# Editing a nanobody against a Paenibacillus VOC family protein

The target is a VOC family protein from Paenibacillus.

Target sequence: MFERIDTVFVRVPDLEAAKTWYMEVLGLALRWDNDHIAVLALGETPLTLMKTEASSFRPAAEAAFNFYVKDAEAAHRYLQAAGVEVSAVEEGEGVQWFLFQDHCGNALEVCSF

Starting nanobody, numbered sequentially rather than by an antibody scheme: QVQLVESGGGMVQPGGSLRLSCAASGFTIGDFGNSWVRRAPGKGPEWVSTIMDSNGATSYADSVKGRFTISRDNAKNTLYLQMNSLKPEDTALYYCTAFGHIYIGDFLVTYAYWGQGTQVTVSS

In silico complex, binder last:
């Protein structure tokens, strides 16, 4: 019945601005897009930016998924250099993790183990 | 050898202006995204402004919008921050950065370079 997660959605008020930010800051490659969505390559499961009317857009207050990175401290330093708002790196049970925001305030999360 | 060197800091009265420079060597600054990040005494790093490598789009922290302008001169391999209407709250060590990424196969590799910083002090 259910086989895999096909994509994760991130809602954004300006699709072209979001494409630029996710491609340049996070380094995700564009697979394809149209007037409504942009599908970005991310390992086996893509990340899909989905356009939302600016008047009804509300940044996600909590991360619904996380990014795996090989080195959370290096990712943290990189994101700071790129001007991204980041939380402190937390550590527990062999996992490091932190929160960050995209360009429009959506909460996102990084982990490393 | 990659290097970023900030200059143009100093002491200025409130309402004054300064222009910070960041000279890049060992790489072409326009091939990267660039940011200014500041650290006030006893505080963590605070993002100030970013200019993107692909389309030159700029962005600013709310605390500096309308007062600060980021720009890049590729012929001089230099990043700038024009700071107008300076406030005591702008007192900090200002760093420039270069950030980028490459793919090795399917793996994304990121890198960031930081300068040593230039001090800006706004006081009467």
């Amino acid at each position: 019945m259910f086989e895999r997660i096909d994509t994760v959605f991130v809602r954004v008020p300006d699709l072209e601005a979001a494409k630029t930010w996710y491609m340049e800051v996070l380094g995700l490659a564009l697979r394809w897009d149209n007037d409504h969505i942009a599908v970005l390559a991310l390992g086996e499961t893509p990340l899909t930016l989905m356009k939302t009317e600016a008047s009804s857009f509300r940044p996600a207050a909590e991360a619904a998924f996380n990014f795996y990175v090989k080195d959370a401290e290096a990712a943290h330093r990189y994101l700071q250099a790129a001007g991204v708002e980041v939380s402190a790196v937390e550590e527990g049970e062999g996992v490091q993790w932190f929160l960050f925001q995209d360009h429009c305030g959506n909460a996102l999360e990084v982990c490393s183990f | 050898q990659v290097q970023l060197v900030e200059s143009g800091g100093g002491m200025v009265q409130p309402g004054g202006s300064l222009r910070l420079s960041c000279a890049a060597s060992g790489f072409t600054i326009g091939d990267f995204g660039n940011s200014w990040v500041r650290r006030a005494p006893g505080k963590g790093p605070e993002w100030v402004s970013t200019i993107m490598d692909s389309n030159g789009a700029t962005s600013y922290a709310d605390s500096v919008k309308g007062r600060f302008t980021i720009s890049r001169d590729n012929a001089k391999n230099t990043l700038y921050l024009q700071m107008n209407s300076l406030k005591p709250e702008d007192t900090a060590l200002y760093y420039c950065t270069a950030f980028g990424h490459i793919y090795i196969g399917d793996f994304l590799v990121t890198y960031a370079y930081w300068g040593q910083g230039t001090q800006v002090t706004v006081s009467s």

All structures and binding effects here are computed, not measured.

## 1. G100Y/H101Y/F107E

What is the expected effect of G100Y/H101Y/F107E on binding?

It is expected to diminish binding greatly, so the start remains the working design. In the binder's original CDR3, Gly100 grazes target Tyr78 and Phe107 grazes target Lys70, while His101 hydrogen-bonds to the backbone of target Glu24 and rests on target Gly27. The mutant cannot be placed reliably on the target, and no single edit can be blamed.

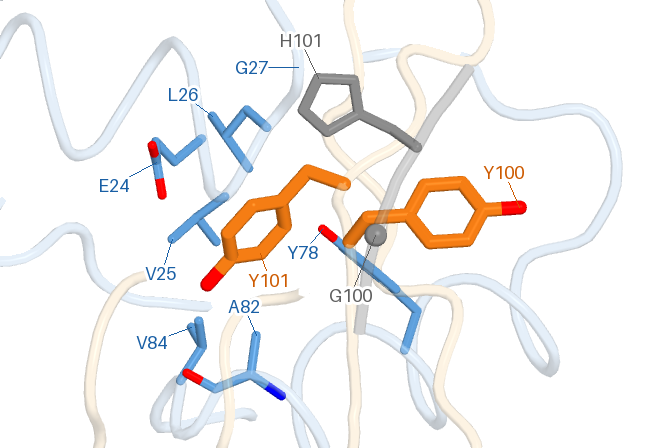
H101Y and G100Y are overlaid on the earlier pose near target Glu24, Gly27 and Tyr78, with old side chains gray, new ones orange and target residues blue. In every panel, a dashed line is a polar contact in that particular model; the text goes by what most predictions agree on, which may be fewer bonds.

## 2. G100V

Would G100V be a stronger or a weaker candidate for binding?

Much weaker, the prediction suggests, and it is dropped. Valine replaces the CDR3 glycine that skims target Tyr78, and this alone leaves no dependable binding geometry. Glycine has no side chain, so the site may lack room for a branched one.

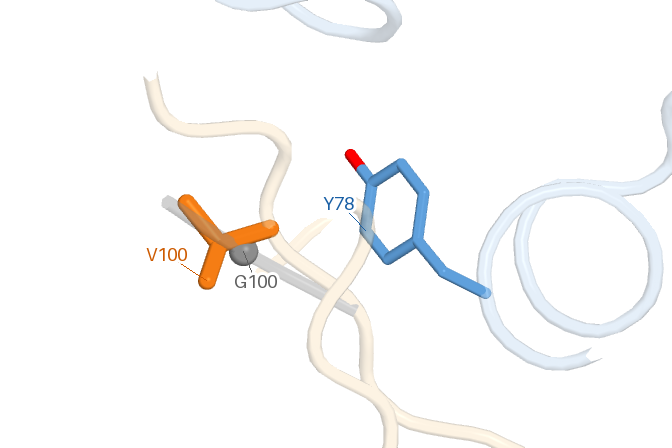
G100V is overlaid on the earlier pose beside target Tyr78.

## 3. G100A

Is binding lower or higher after G100A?

Predicted binding is lower, though the drop is smaller than with valine. Even a methyl group turns the light contact with target Tyr78 into an uncertain pose. The binder keeps Gly100, which probably suits either a tight space or a backbone shape that other residues adopt poorly.

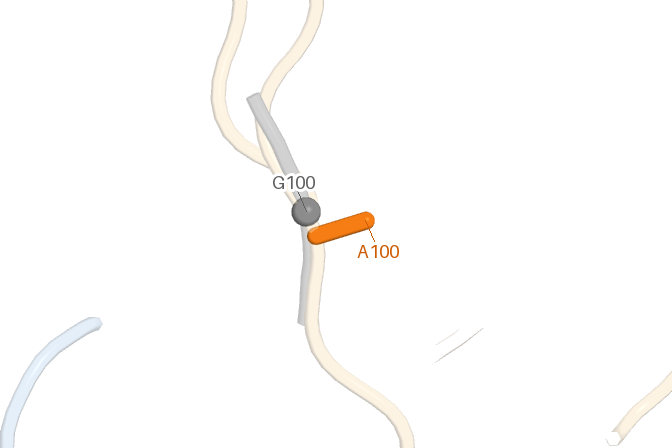
G100A is shown with no target residue near enough to draw.

## 4. N55S/F99V/Y103S

Is N55S/F99V/Y103S affinity-enhancing, affinity-reducing or neutral?

It is computed to be strongly affinity-reducing and is set aside. In the working design, CDR2 Asn55 brushes target Thr20 and Glu24. In CDR3, Phe99 lies against target Tyr78, Ala81 and Ala82, and Tyr103 sits on target Gly27 and hydrogen-bonds to its backbone. Shrinking all three plausibly removes useful contact surface, but the mutant has no reliable pose to confirm this.

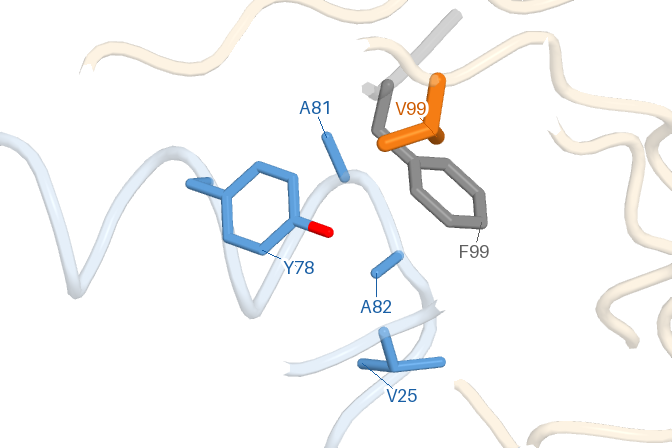
F99V is shown with target Val25, Tyr78, Ala81 and Ala82.

## 5. A112M

Is there any binding penalty from A112M?

Yes, a large predicted penalty, so alanine stays. The methyl group of CDR3 Ala112 fits against target Tyr78, whereas methionine yields no convincing complex. Both are nonpolar, which points to length as the likely problem.

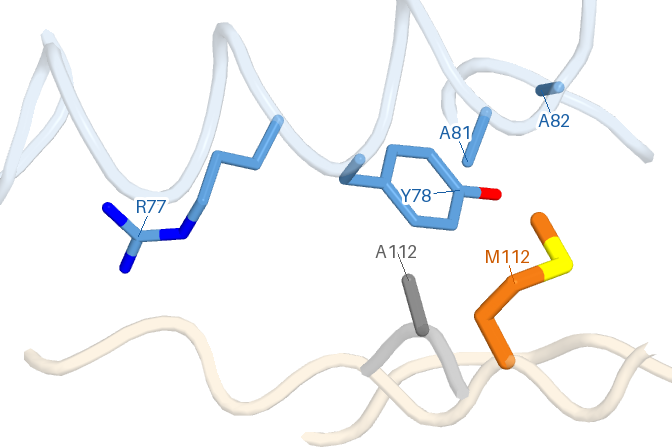
A112M is shown with target Arg77, Tyr78, Ala81 and Ala82.

## 6. D53A

Would D53A make the binder better?

Probably, yes: predicted binding improves greatly, and this mutant becomes the working design. CDR2 Asp53 hydrogen-bonds through its backbone to target Glu24, but also holds a negative charge close to that acidic side chain. Alanine keeps the bond and removes the charge. Relief of repulsion likely explains the gain, which comes even though binder Ser54 loses its packing against the same glutamate.

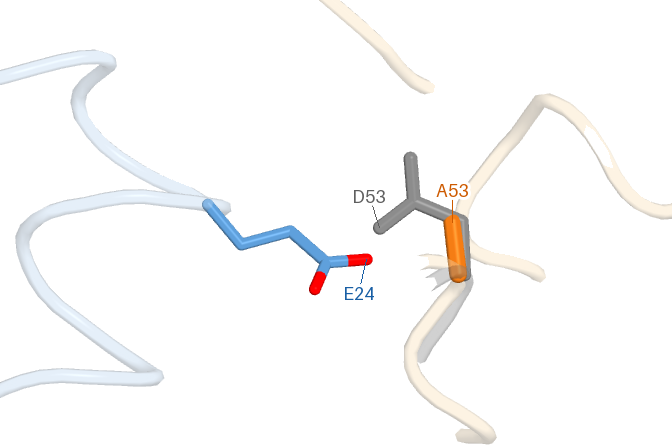
D53A is shown beside target Glu24.

## 7. T97Y/G100W/H101R

How is T97Y/G100W/H101R expected to affect binding?

It is expected to diminish binding sharply and is not kept. Before these CDR3 edits, Thr97 sits against target Ala81 and bonds to its backbone, Gly100 skims target Tyr78, and His101 bonds to the backbone of target Glu24 while contacting both it and Gly27. Afterward, the pose is uncertain. Tryptophan at 100 is suspect, given the alanine and valine results, though the other edits may contribute.

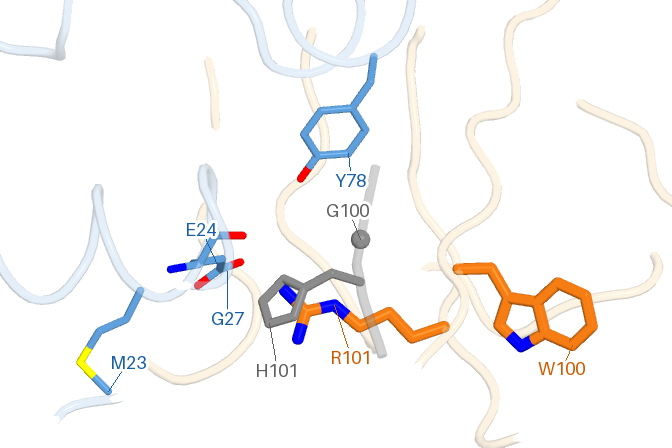
H101R and G100W are overlaid on the earlier pose near target Met23, Glu24, Gly27 and Tyr78.

## 8. Y111V

Does Y111V give a stronger or a weaker candidate?

Stronger, according to the prediction, so Y111V joins D53A in the working design. This CDR3 position makes only glancing contact with target Tyr78 as either tyrosine or valine. The contacts do not explain the gain.

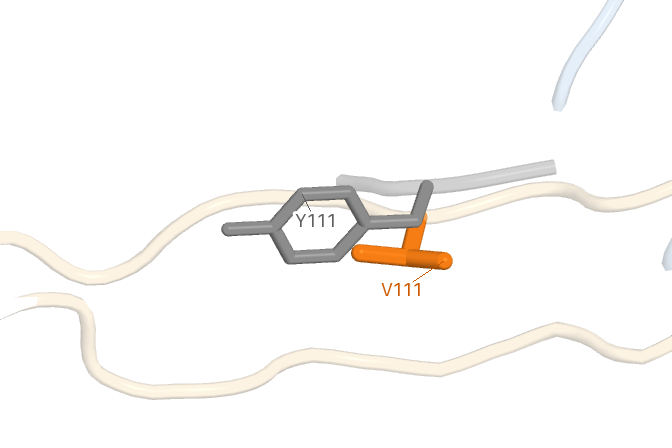
Y111V is shown with no target residue within drawing range.

## 9. S35V/S54R/F99Y

Is binding lower or higher with S35V/S54R/F99Y?

Modelled binding is far lower, and the working design stands. There, CDR1 Ser35 lightly touches target Ala81, Ala82 and Gly83, CDR2 Ser54 hydrogen-bonds to target Glu24 through both backbone and side chain, and CDR3 Phe99 covers target Tyr78, Ala81 and Ala82.

Arginine might seem a natural partner for glutamate, but the mutant has no trustworthy pose to show such a pairing. Lost serine hydroxyls or crowding by the larger residues could be responsible.

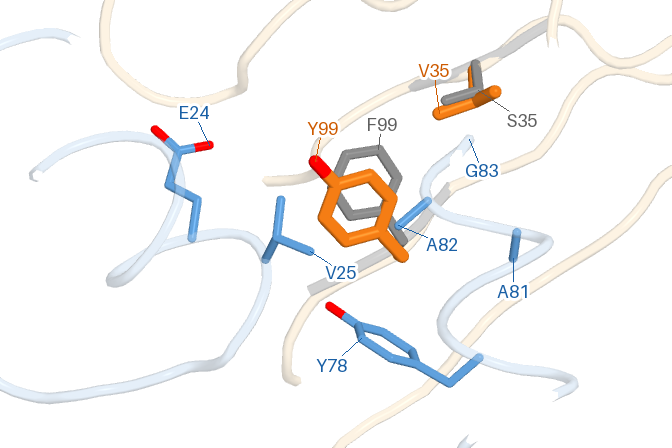
F99Y and S35V are overlaid on the earlier pose near target Tyr78, Ala81, Ala82 and Gly83.

## 10. S54R/F99I/T110V

Should S54R/F99I/T110V be classed as affinity-enhancing, affinity-reducing or neutral?

The prediction is affinity-reducing by a wide margin, so it is discarded. The edits remove the binder's Ser54 hydroxyl that bonds to target Glu24, replace its Phe99 ring on the target helix, and make its Thr110, which leans on target Tyr78, nonpolar. No dependable pose results. The hydroxyl and ring are plausible losses, but their effects cannot be separated.

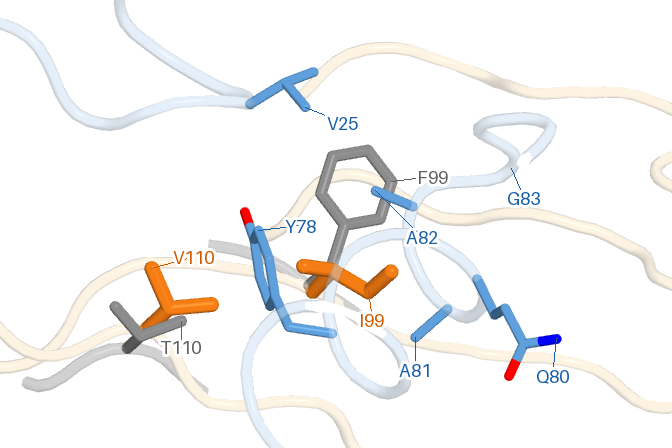
F99I and T110V are overlaid on the earlier pose near target Val25, Tyr78, Ala81 and Ala82.

## 11. T50P/S54Q/F99Y

Does T50P/S54Q/F99Y carry any binding penalty?

Yes, a heavy one is predicted, and none of the edits is kept. CDR2 Thr50 only brushes target Ala82 and Gly83, though proline there could distort the binder's backbone. Glutamine may disrupt the bonding of binder Ser54 to target Glu24, and tyrosine adds a polar hydroxyl where binder Phe99 meets a largely nonpolar patch. With the mutant's placement uncertain, these remain possibilities.

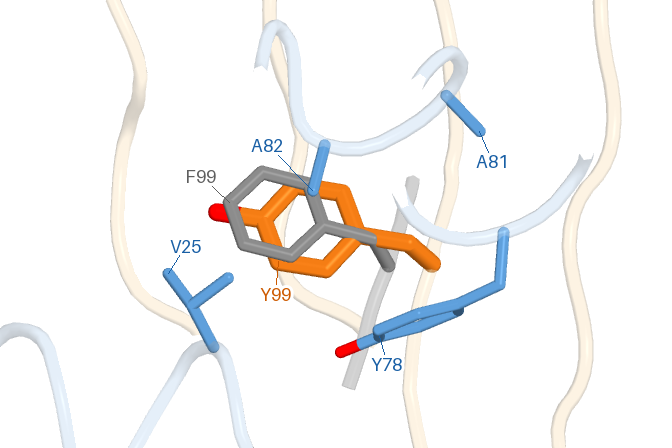
F99Y is shown with target Val25, Tyr78, Ala81 and Ala82.

## 12. F107E/V109E/T110P

Would F107E/V109E/T110P make the binder better?

Probably, yes: predicted binding improves, and all three CDR3 edits enter the working design. Binder Val109 has no lasting target contact, whereas Glu109 forms a salt bridge with Lys70 in a target loop. Binder Pro110 rests on target Tyr78 as threonine does, and position 107 makes no consistent contact before or after. The new charge pair is the likeliest explanation, although no mutant tests it alone.

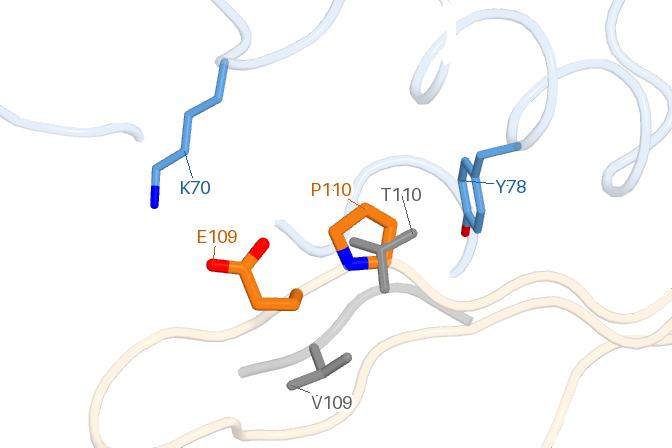
T110P and V109E are shown with target Lys70 and Tyr78.

## 13. S35R/G100I/P110D

What effect on binding is expected from S35R/G100I/P110D?

Binding is expected to fall steeply, so the working design is unchanged. Its Ser35 hydrogen-bonds to the backbone of target Ala81, while its Gly100 grazes target Tyr78 and its Pro110 presses against that ring. The mutant finds no reliable pose. Bulk at 100 fits the earlier losses, and charges at 35 and 110 may also suit this surface poorly.

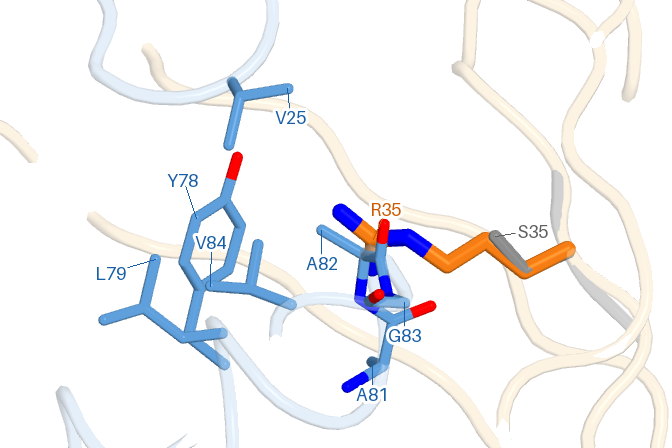
S35R is overlaid on the earlier pose near target Tyr78, Ala81, Ala82 and Gly83.

## 14. A53N

Would A53N be a stronger or a weaker candidate?

Neither; predicted binding is about equivalent, and alanine stays. Binder Asn53 keeps the backbone hydrogen bond to target Glu24, although binder Asn55 loses its bond to target Thr20. Asparagine resembles aspartate in size but is neutral, supporting the inference that charge is the drawback of the original Asp53.

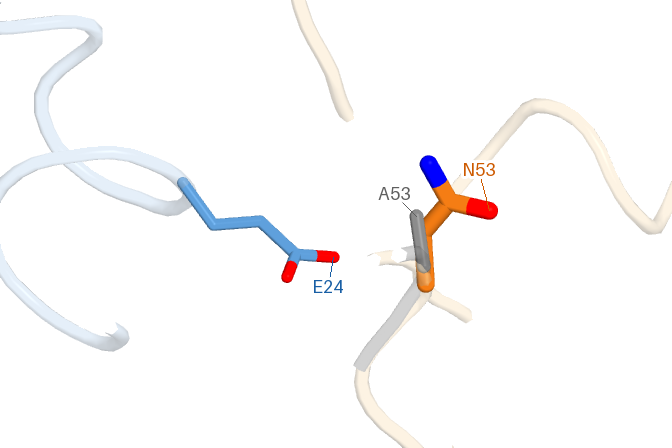
A53N is shown beside target Glu24.

## 15. A53E/T97R/L108Y

Does A53E/T97R/L108Y leave binding lower or higher?

Computed binding is much lower, and the mutant is dropped. Beforehand, the binder's Ala53 backbone bonds to target Glu24, its Thr97 engages target Ala81, and its CDR3 Leu108 lies on target Gly27. Afterward, no pose is convincing. Glutamate may restore the repulsion at 53, and the larger residues at 97 and 108 may fit badly.

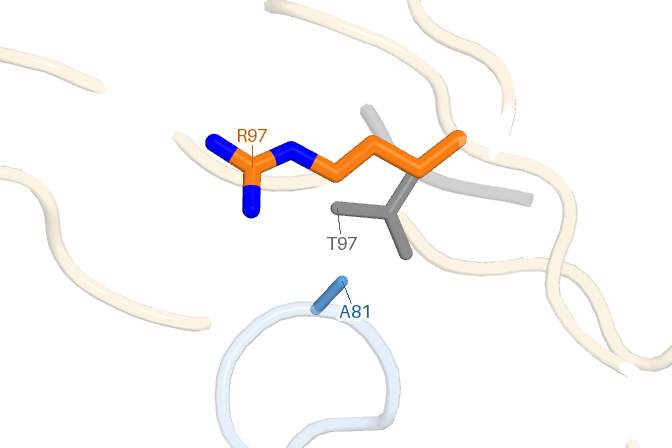
T97R is shown beside target Ala81.

## 16. T97R

Is T97R alone affinity-enhancing, affinity-reducing or neutral?

It is predicted to be strongly affinity-reducing, so threonine stays. Binder Arg97 still contacts target Ala81, but its hydrogen bond goes to the backbone of target Gln80 instead. Meanwhile, binder Ala112 loses its packing against target Tyr78, and framework Trp114 loses its packing against target Gln80 and Ala81. The long side chain seems to disturb its neighbours' fit, which could also explain much of the previous mutant's loss.

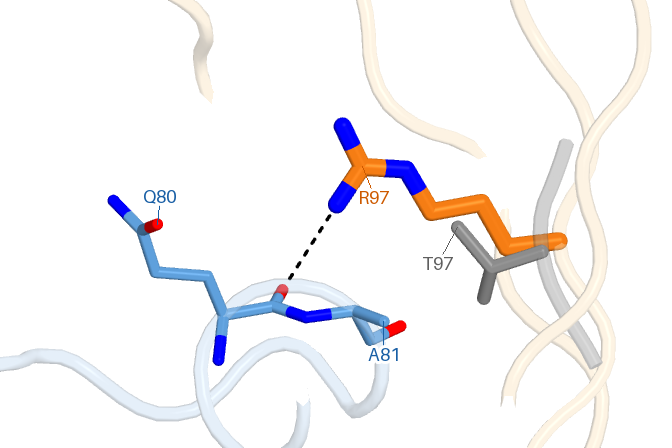
T97R is shown with target Gln80 and Ala81.

## The resulting design

The best design is mutant 12, carrying D53A/F107E/V109E/T110P/Y111V. It has a confidently modelled interface and is predicted to bind far better than the start.

Final sequence: QVQLVESGGGMVQPGGSLRLSCAASGFTIGDFGNSWVRRAPGKGPEWVSTIMASNGATSYADSVKGRFTISRDNAKNTLYLQMNSLKPEDTALYYCTAFGHIYIGDELEPVAYWGQGTQVTVSS

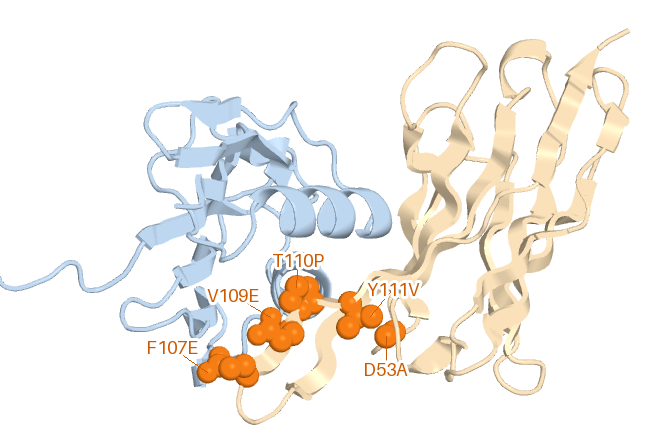
The final complex shows the target in pale blue and the binder in pale orange, with side chains that differ from the start as orange spheres.

## What this target wants from a binder

Along the target helix bearing Tyr78 and Ala81, the predictions favor a close fit. The binder's Phe99, Pro110, Ala112 and Trp114 supply aromatic or compact nonpolar surfaces, while the small hydroxyl side chains of Ser35 and Thr97 bond to the backbone of target Ala81. Framework Trp47 covers nearby target Gly83.

Around target Glu24, they favor a neutral residue at binder position 53, with hydrogen bonds from Ser54 and His101. Binder Met52 and Leu108 add nonpolar contact, and Asn55 bonds to target Thr20. An acidic side chain at binder position 109 appears to suit target Lys70, and valine is preferred over tyrosine at 111 for reasons that remain unclear.

The predictions argue against replacing binder Gly100, putting long side chains at 97 or 112, or placing a negative charge beside target Glu24. Replacing binder Ser35, Ser54, Phe99 or His101 also looks risky, though that evidence comes only from combined edits.